The target is a branched-chain amino acid aminotransferase from Streptomyces, or possibly one domain of it.

Target sequence: MNEPAKLMWWQGSVVPAGETALTLANHSLHYGLCVFEGLSAFPSGREGHHVFRLEEHMTRFAESCRLVGLSLAQSPAELAAACHETLTANGLRRAYLRPVAFLGDGVLGLAAPGSEAQVAVLAFDVSSFDAVIRAQQPRLTLSPVARLSPHAFPTKAKVSAGYLGSRIAWMDAQRRGYDDALLLDDTGFVAECTVQNVFGVRGRTLLVPDSPAALDGITVASVIEIAGGLGYGVDRGPLTAAALSACDAVCVASTAGGVRPVRCLDDTVFDTGNAVVAEIVRAYGRAELGLLPGRERWAARP

The starting design is a 67-residue helical minibinder: MTQKEMINEMVEGYAKQYGLSPEEQEIARKAFRKLWNSEKQMQFVNRFIFSDKKQLKKLLKEVKKEL

Structure prediction before any mutation:
């Protein structure tokens, strides 16, 4: 479902999701200056909810704004409360949240009408299809499109302007019969896929790319902590596409999709039943539900 | 959840949202079962989930011809 829930949080209040005075003369529309986040919410108790790693997501939201020169009137704590209010107002428990921060009118020149962001939180009911999404095992292809260079773009900011190249790579992968594209950075090492992080498993060790071009994904960060707690090794460093292909298994990691085994990278087929992957996928799922011992704070209730 | 349960929940949710007929719902269920674990699975899933009402009904008509 590609429709938002009926109510959104907008600039301090819950309002109908279509009720804004925005026009086509919007600076962020023209220049791609929309910082955003993605968060998953889950049922908690009989009638409540929690948002997985809400604090970390709101910290990254604020850092993304800082990196692109947007100022927020709201604190991370106020934005976290806005996320909870959006869910409660819509009666949602299993949902996806989309905070956005952007500039309004003033499209002639980069000066804009100032640097203070307008902020909204949208929610999406994903309860009917989340399980289907998480059951998918993507087929990856190496992209000729490189990930944006950190020398030219703030690649650690989650901002709409950073997704143009990713969409081009994704469309090309789809045309070639694949599900997502593997992107290299400007030095030829694995960065990430178009909308998700990637890592390999070799024996009992996770091989995690450390490219400066890749977004610091909260899902893959969670996987790293979980793997350490399970006694698996984690090797963070430069990773070639060839080295990734030589792994026993490959996974993708995103908030919306969770942790999913990769079916293939180009002609290399992986064992999607790999035991290390299966344990990590299960543990991540338990963490999201607040059921992983030692990680309950990631699923704190409001 | 079993594969059958996941597919049924999704088809029922979309039927409620977009007003899918019983025939359209059955076409969707058959297509998901046929394509599950195939090379085309994820592209079909993405087209189904992220389409608007008009696009989804067009997709179901196309898929019916292949069933």
């Amino acid at each position: 479902m590609n429709e938002p829930a009926k109510l959104m949080w907008w600039q301090g209040s819950v309002v109908p999701a279509g009720e804004t005075a925005l026009t086509l003369a919007n600076h962020s529309l023209h220049y791609g200056l929309c910082v955003f986040e993605g968060l998953s919410a889950f049922p908690s108790g009989r009638e409540g909810h929690h948002v997985f790693r809400l604090e970390e997501h709101m910290t990254r939201f604020a850092e993304s704004c800082r990196l692109v020169g947007l100022s927020l009137a709201q604190s991370p704590a106020e934005l976290a409360a806005a996320c909870h209010e959006t869910l409660t107002a819509n009666g949602l428990r299993r949902a996806y949240l989309r905070p956005v921060a952007f500039l309004g009118d003033g499209v002639l020149g980069l000066a804009a009408p100032g640097s203070e962001a307008q902020v909204a939180v949208l929610a999406f009911d994903v309860s009917s299809f989340d399980a289907v999404i998480r059951a998918q095992q993507p087929r990856l292809t190496l992209s000729p499109v490189a990930r944006l260079s950190p020398h030219a773009f703030p690649t650690k900011a989650k901002v709409s302007a950073g997704y143009l190249g990713s969409r081009i790579a994704w469309m090309d992968a789809q045309r070639r019969g694949y599900d997502d594209a593997l992107l290299l950075d400007d030095t030829g090492f694995v960065a990430e896929c178009t909308v998700q992080n990637v890592f390999g498993v070799r024996g009992r060790t996770l091989l995690v790319p450390d490219s400066p071009a890749a977004l610091d994904g909260i899902t893959v960060a969670s996987v790293i902590e979980i793997a350490g707690g399970l006694g698996y090794g984690v090797d963070r460093g430069p990773l070639t596409a060839a080295a990734l292909s030589a792994c026993d298994a490959v996974c993708v990691a995103s908030t919306a999709g969770g942790v999913r085994p990769v079916r293939c990278l180009d002609d290399t087929v992986f064992d999607t039943g790999n035991a290390v992957v299966a344990e990590i996928v299960r543990a991540y799922g338990r963490a999201e539900l607040g059921l992983l011992p030692g990680r309950e704070r990631w699923a704190a209730r409001p | 959840m079993t594969q059958k349960e996941m597919i049924n929940e999704m088809v029922e949710g979309y039927a409620k949202q977009y007003g899918l007929s019983p025939e359209e719902q059955e076409i969707a269920r058959k297509a998901f079962r046929k394509l599950w674990n195939s090379e085309k699975q994820m592209q079909f899933v993405n087209r189904f989930i992220f389409s608007d009402k008009k696009q989804l009904k067009k997709l179901l008509k196309e898929v019916k011809k292949e069933l």

The site centers on a target helix bearing the nonpolar A131, V132, I133 and A135. Loops flank it with S128 and F129 on one side and Q136, Q137 and R139 on the other, while the target's M1 and D179 border the patch. All structures and binding outcomes here are predictions from modeling, not measurements. Each round makes one or more swaps in the baseline, the best binder design so far.

Q: What does M10V do in the binder's first helix?

A: It is predicted to strengthen binding, and the variant becomes the baseline. Like methionine, valine rests against target F129 and V132 and keeps a backbone hydrogen bond to target S128. The unchanged contacts leave the gain unexplained, though a shorter, stiffer side chain may cost less to hold in place.

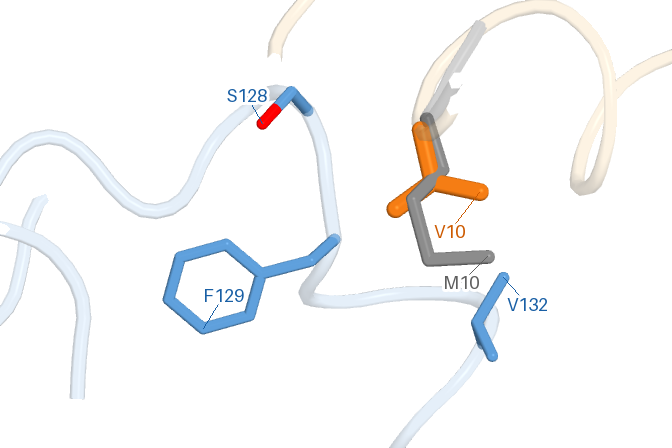
M10V beside target S128, F129 and V132, with the old side chain gray, the new one orange and target residues blue. These views use one predicted model apiece and draw its polar contacts as dashes; the text counts only contacts that most of the models share.

Q: How does Y18N/I49L fare?

A: Predicted affinity is far lower, so the baseline stays. Binder Y18, in the first helix, only grazes target E3, while I49, in the third, sits against target F129 and I133. The variant cannot be placed reliably on the target. Disturbed nonpolar packing is plausible, but neither swap can be blamed alone.

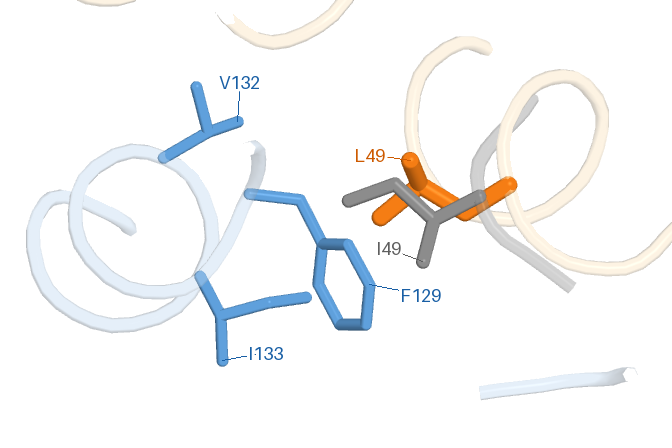
I49L with target F129, V132 and I133.

Q: What about E9L, in the first helix?

A: This is a predicted gain, and it is kept. Glutamate hardly reaches target S127 and S128, whereas leucine settles against S128, and binder M1 now meets target A131. An uncharged side chain probably lies more easily against this loop.

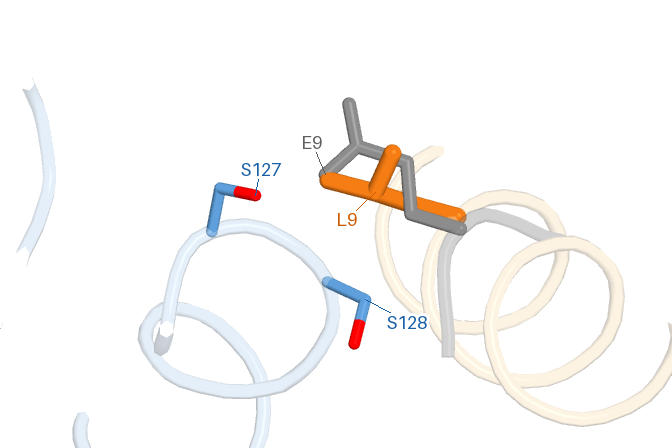
E9L near target S127 and S128.

Q: What follows from E39D/M42V?

A: The pair is expected to enhance affinity, and both swaps carry forward. In the binder's loop, aspartate retains glutamate's salt bridge to target R139. In the third helix, valine keeps contact with target Q136 and D179 but gives up P138.

Elsewhere, binder Q41 gains a hydrogen bond to the target Q137 backbone, N46 gains one to target Q136, and W36 reaches target V132. Binder M1 and V45 lose touch with target A131 and Q136, respectively. Shorter side chains may let their neighbors seat better, although the effects of the two swaps cannot be separated.

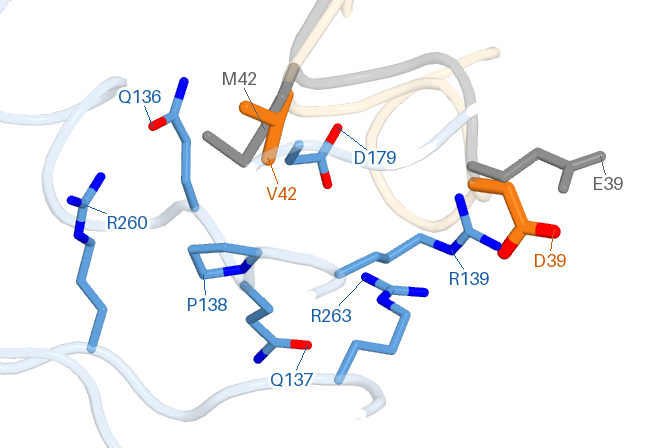
E39D/M42V among target residues including Q136, P138, R139 and D179.

Q: How does K30R, in the second helix, compare?

A: Predicted affinity is about the same, and the baseline keeps lysine. Neither positively charged side chain makes lasting contact with the target, which likely accounts for the result.

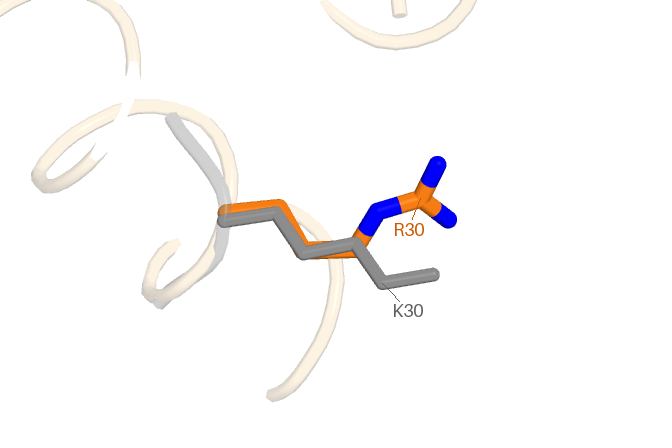
K30R, with no target residue near enough to draw.

Q: What happens with Y14F?

A: Little change in binding is predicted, so tyrosine stays. From the first helix, it touches target M1 and F129, while phenylalanine touches only F129. The hydroxyl and the contact with target M1 therefore seem to add little.

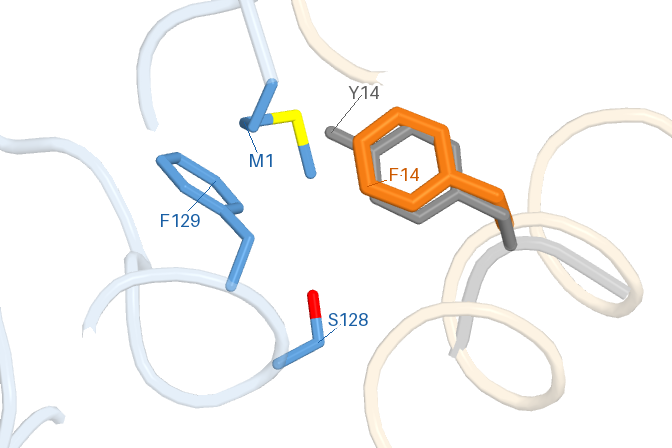
Y14F alongside target M1, S128 and F129.

Q: And N46Y, in the third helix?

A: The variant is predicted to bind worse and is set aside. Tyrosine lies against target I133 and hydrogen-bonds to target R260, but asparagine's bond to target Q136 disappears. Binder Q41 shifts its bond from the target Q137 backbone to Q136, and binder W36 and D39 lose packing against target V132 and R139. New contacts from binder M1 and Q17 apparently do not compensate. The bulky ring may unsettle the surrounding polar network.

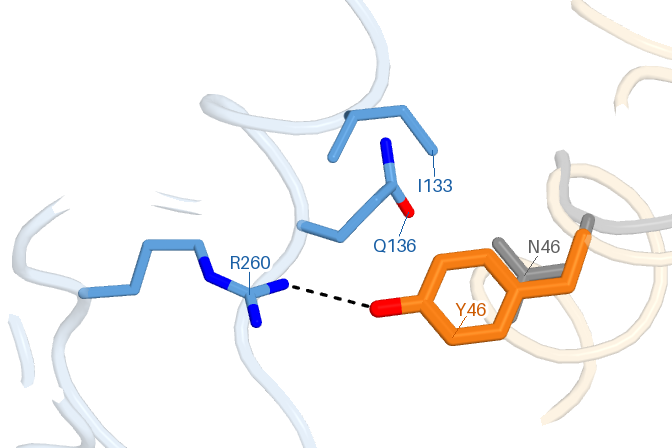
N46Y with target I133, Q136 and R260.

Q: What does the round with M6W show?

A: It shows a large predicted loss, and methionine remains. This first-helix residue lies over target A131 and A135, and with tryptophan no dependable bound arrangement emerges. Small alanines let a helix approach closely, perhaps leaving no room for a rigid double ring.

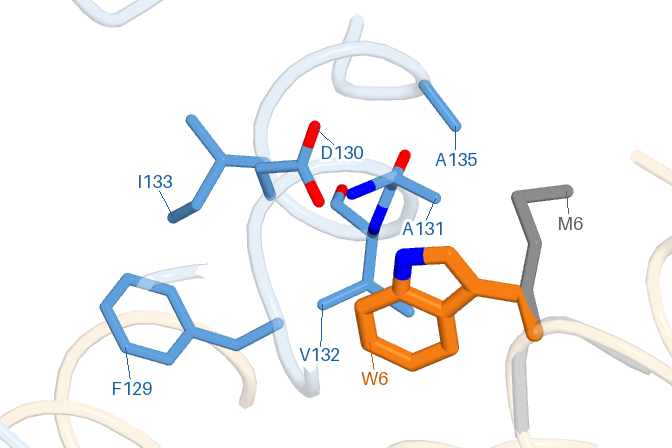
M6W laid onto the earlier design's pose, near target residues including A131, V132 and A135.

Q: Where does D39Q/Q43H lead?

A: It is expected to reduce affinity sharply, and neither swap is kept. Neutral glutamine still touches target R139 and makes a backbone hydrogen bond with it, but the salt bridge is gone. At binder position 43, glutamine merely brushes target D179, and histidine brushes Q174 and D179. The lost charge pairing is a likely cause, though this round does not isolate it.

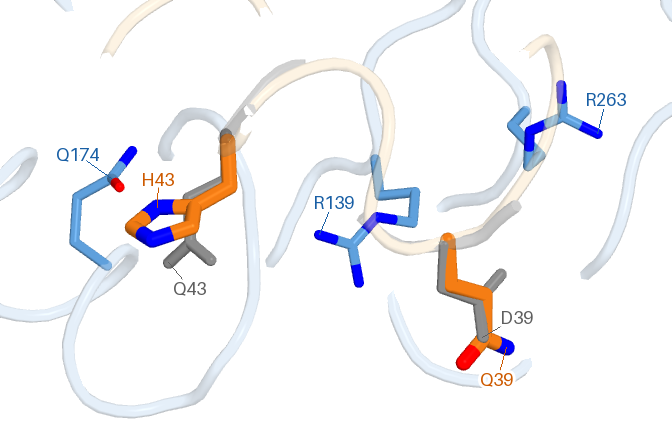
D39Q/Q43H with target R139, Q174 and R263.

Q: What is the effect of L9F?

A: Predicted affinity is lower, so leucine stays. Phenylalanine also rests on target S128, but neighboring binder V10 loses its backbone hydrogen bond to that serine. The larger ring may nudge the backbones apart.

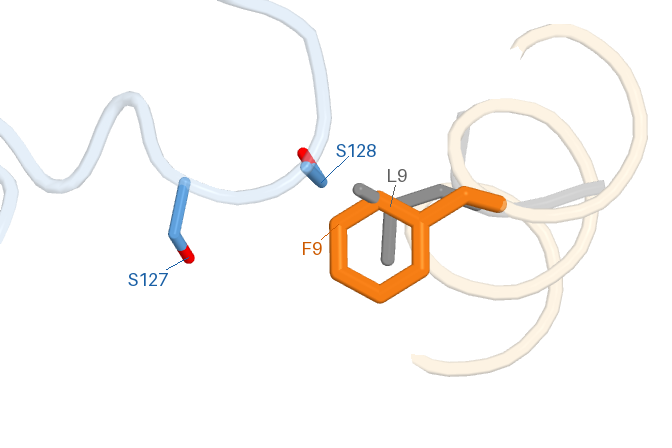
L9F beside target S127 and S128.

Q: How about S38T, in the loop before the third helix?

A: It is predicted to weaken binding and is dropped. Both residues only skim target R263, yet binder Q41 loses its bond to the target Q137 backbone. Threonine's extra methyl group may alter the loop that positions Q41.

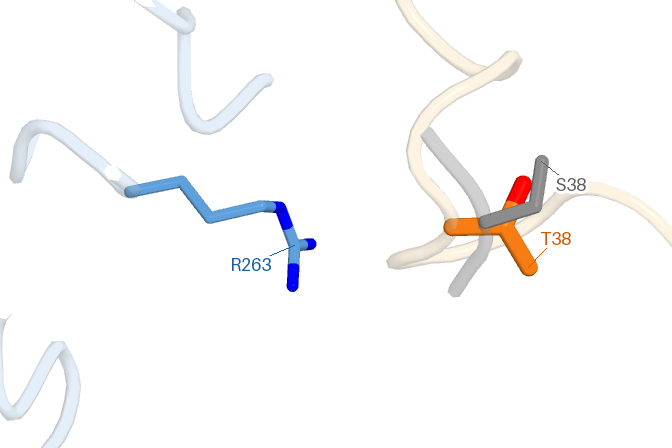
S38T near target R263.

Q: What comes of Q41F/N46S?

A: This variant is predicted to bind far worse, leaving the baseline unchanged. Phenylalanine still leans on target Q136, but its ring cannot replace glutamine's hydrogen bond to the Q137 backbone. The shorter serine loses the bond to target Q136. Binder W36 also leaves target V132, while binder M1 regains target A131. The missing hydrogen bonds probably matter most, with each swap's share unknown.

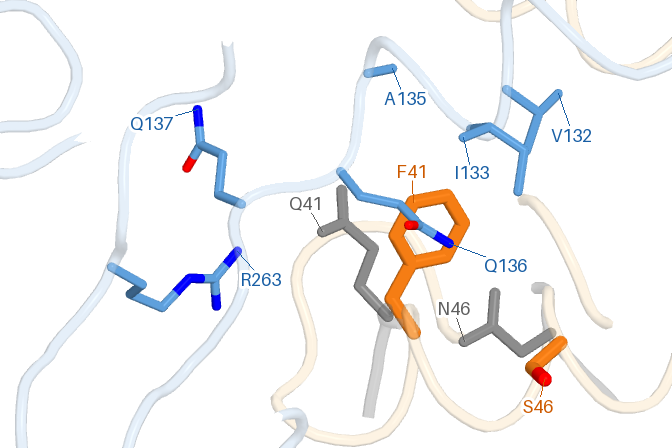
Q41F/N46S amid target residues including A135, Q136 and Q137.

Q: What does V45T do in the third helix?

A: Predicted affinity is higher, and the swap joins the baseline. Threonine is close to valine in shape and preserves the contact with target V132 while adding a hydrogen bond to target Q136. Binder Q41 gains a bond to the target A135 backbone, and binder M1 meets target A131. A side chain with both a methyl and a hydroxyl seems suited to this boundary between nonpolar and polar surface.

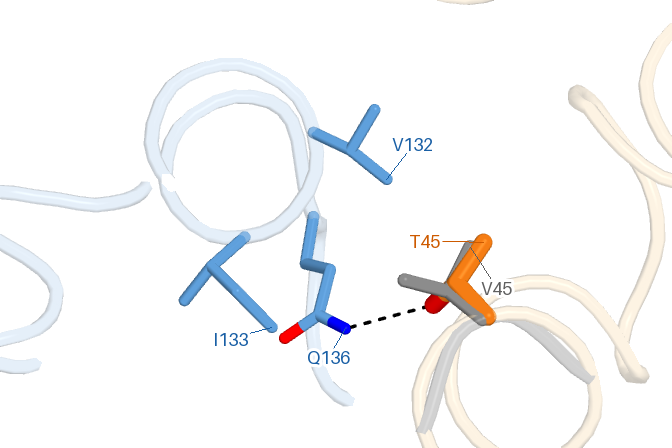
V45T with target V132, I133 and Q136.

Q: How does I49W turn out?

A: It brings a large predicted loss, and isoleucine is retained. Isoleucine covers target F129, V132 and I133, whereas tryptophan gives up V132 and extends to target M1 and V126. Binder M6, Y14 and Q17 gain contacts, but V10 loses packing against target S128, and W36 and Q41 lose their links to target A135. The big ring may shift the whole binder into a poorer fit.

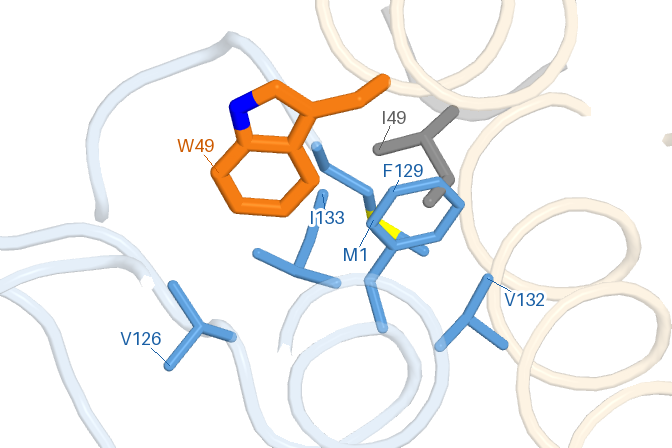
I49W among target M1, V126, F129, V132 and I133.

The best design overall carries E9L/M10V/E39D/M42V/V45T. It is predicted to bind far better than the start, and its interface is modeled with confidence.

Final sequence: MTQKEMINLVVEGYAKQYGLSPEEQEIARKAFRKLWNSDKQVQFTNRFIFSDKKQLKKLLKEVKKEL

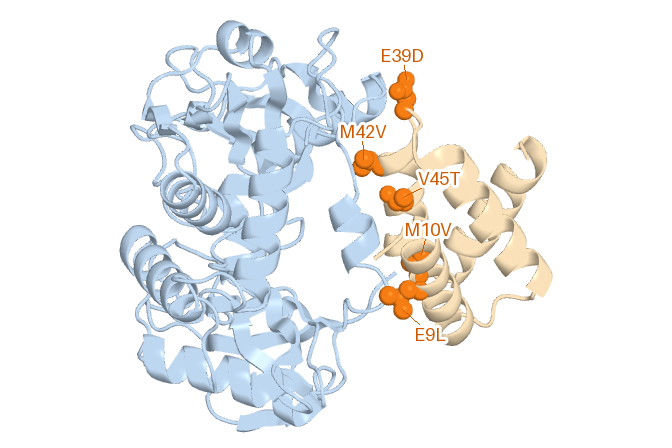
The final complex, with the target pale blue, the binder pale orange and side chains that differ from the start as orange spheres.

For this target, the predictions favor moderately sized nonpolar side chains over the stretch from S128 to A135: methionine at binder position 6, leucine at 9, valine at 10 and isoleucine at 49. Binder W36 and F50 complete that surface, with either tyrosine or phenylalanine at 14. Around target Q136, they favor hydrogen bonding from binder Q41, T45 and N46, with serine at 38. They also favor an acidic residue at 39 facing target R139, with aspartate there and valine at 42 supported only as a pair.

The predictions argue against adding aromatic bulk at binder positions 6, 9, 46 or 49, even where it creates new contacts. They also disfavor changes that sacrifice the salt bridge to target R139 or the hydrogen bonds to target S128, Q136 and Q137.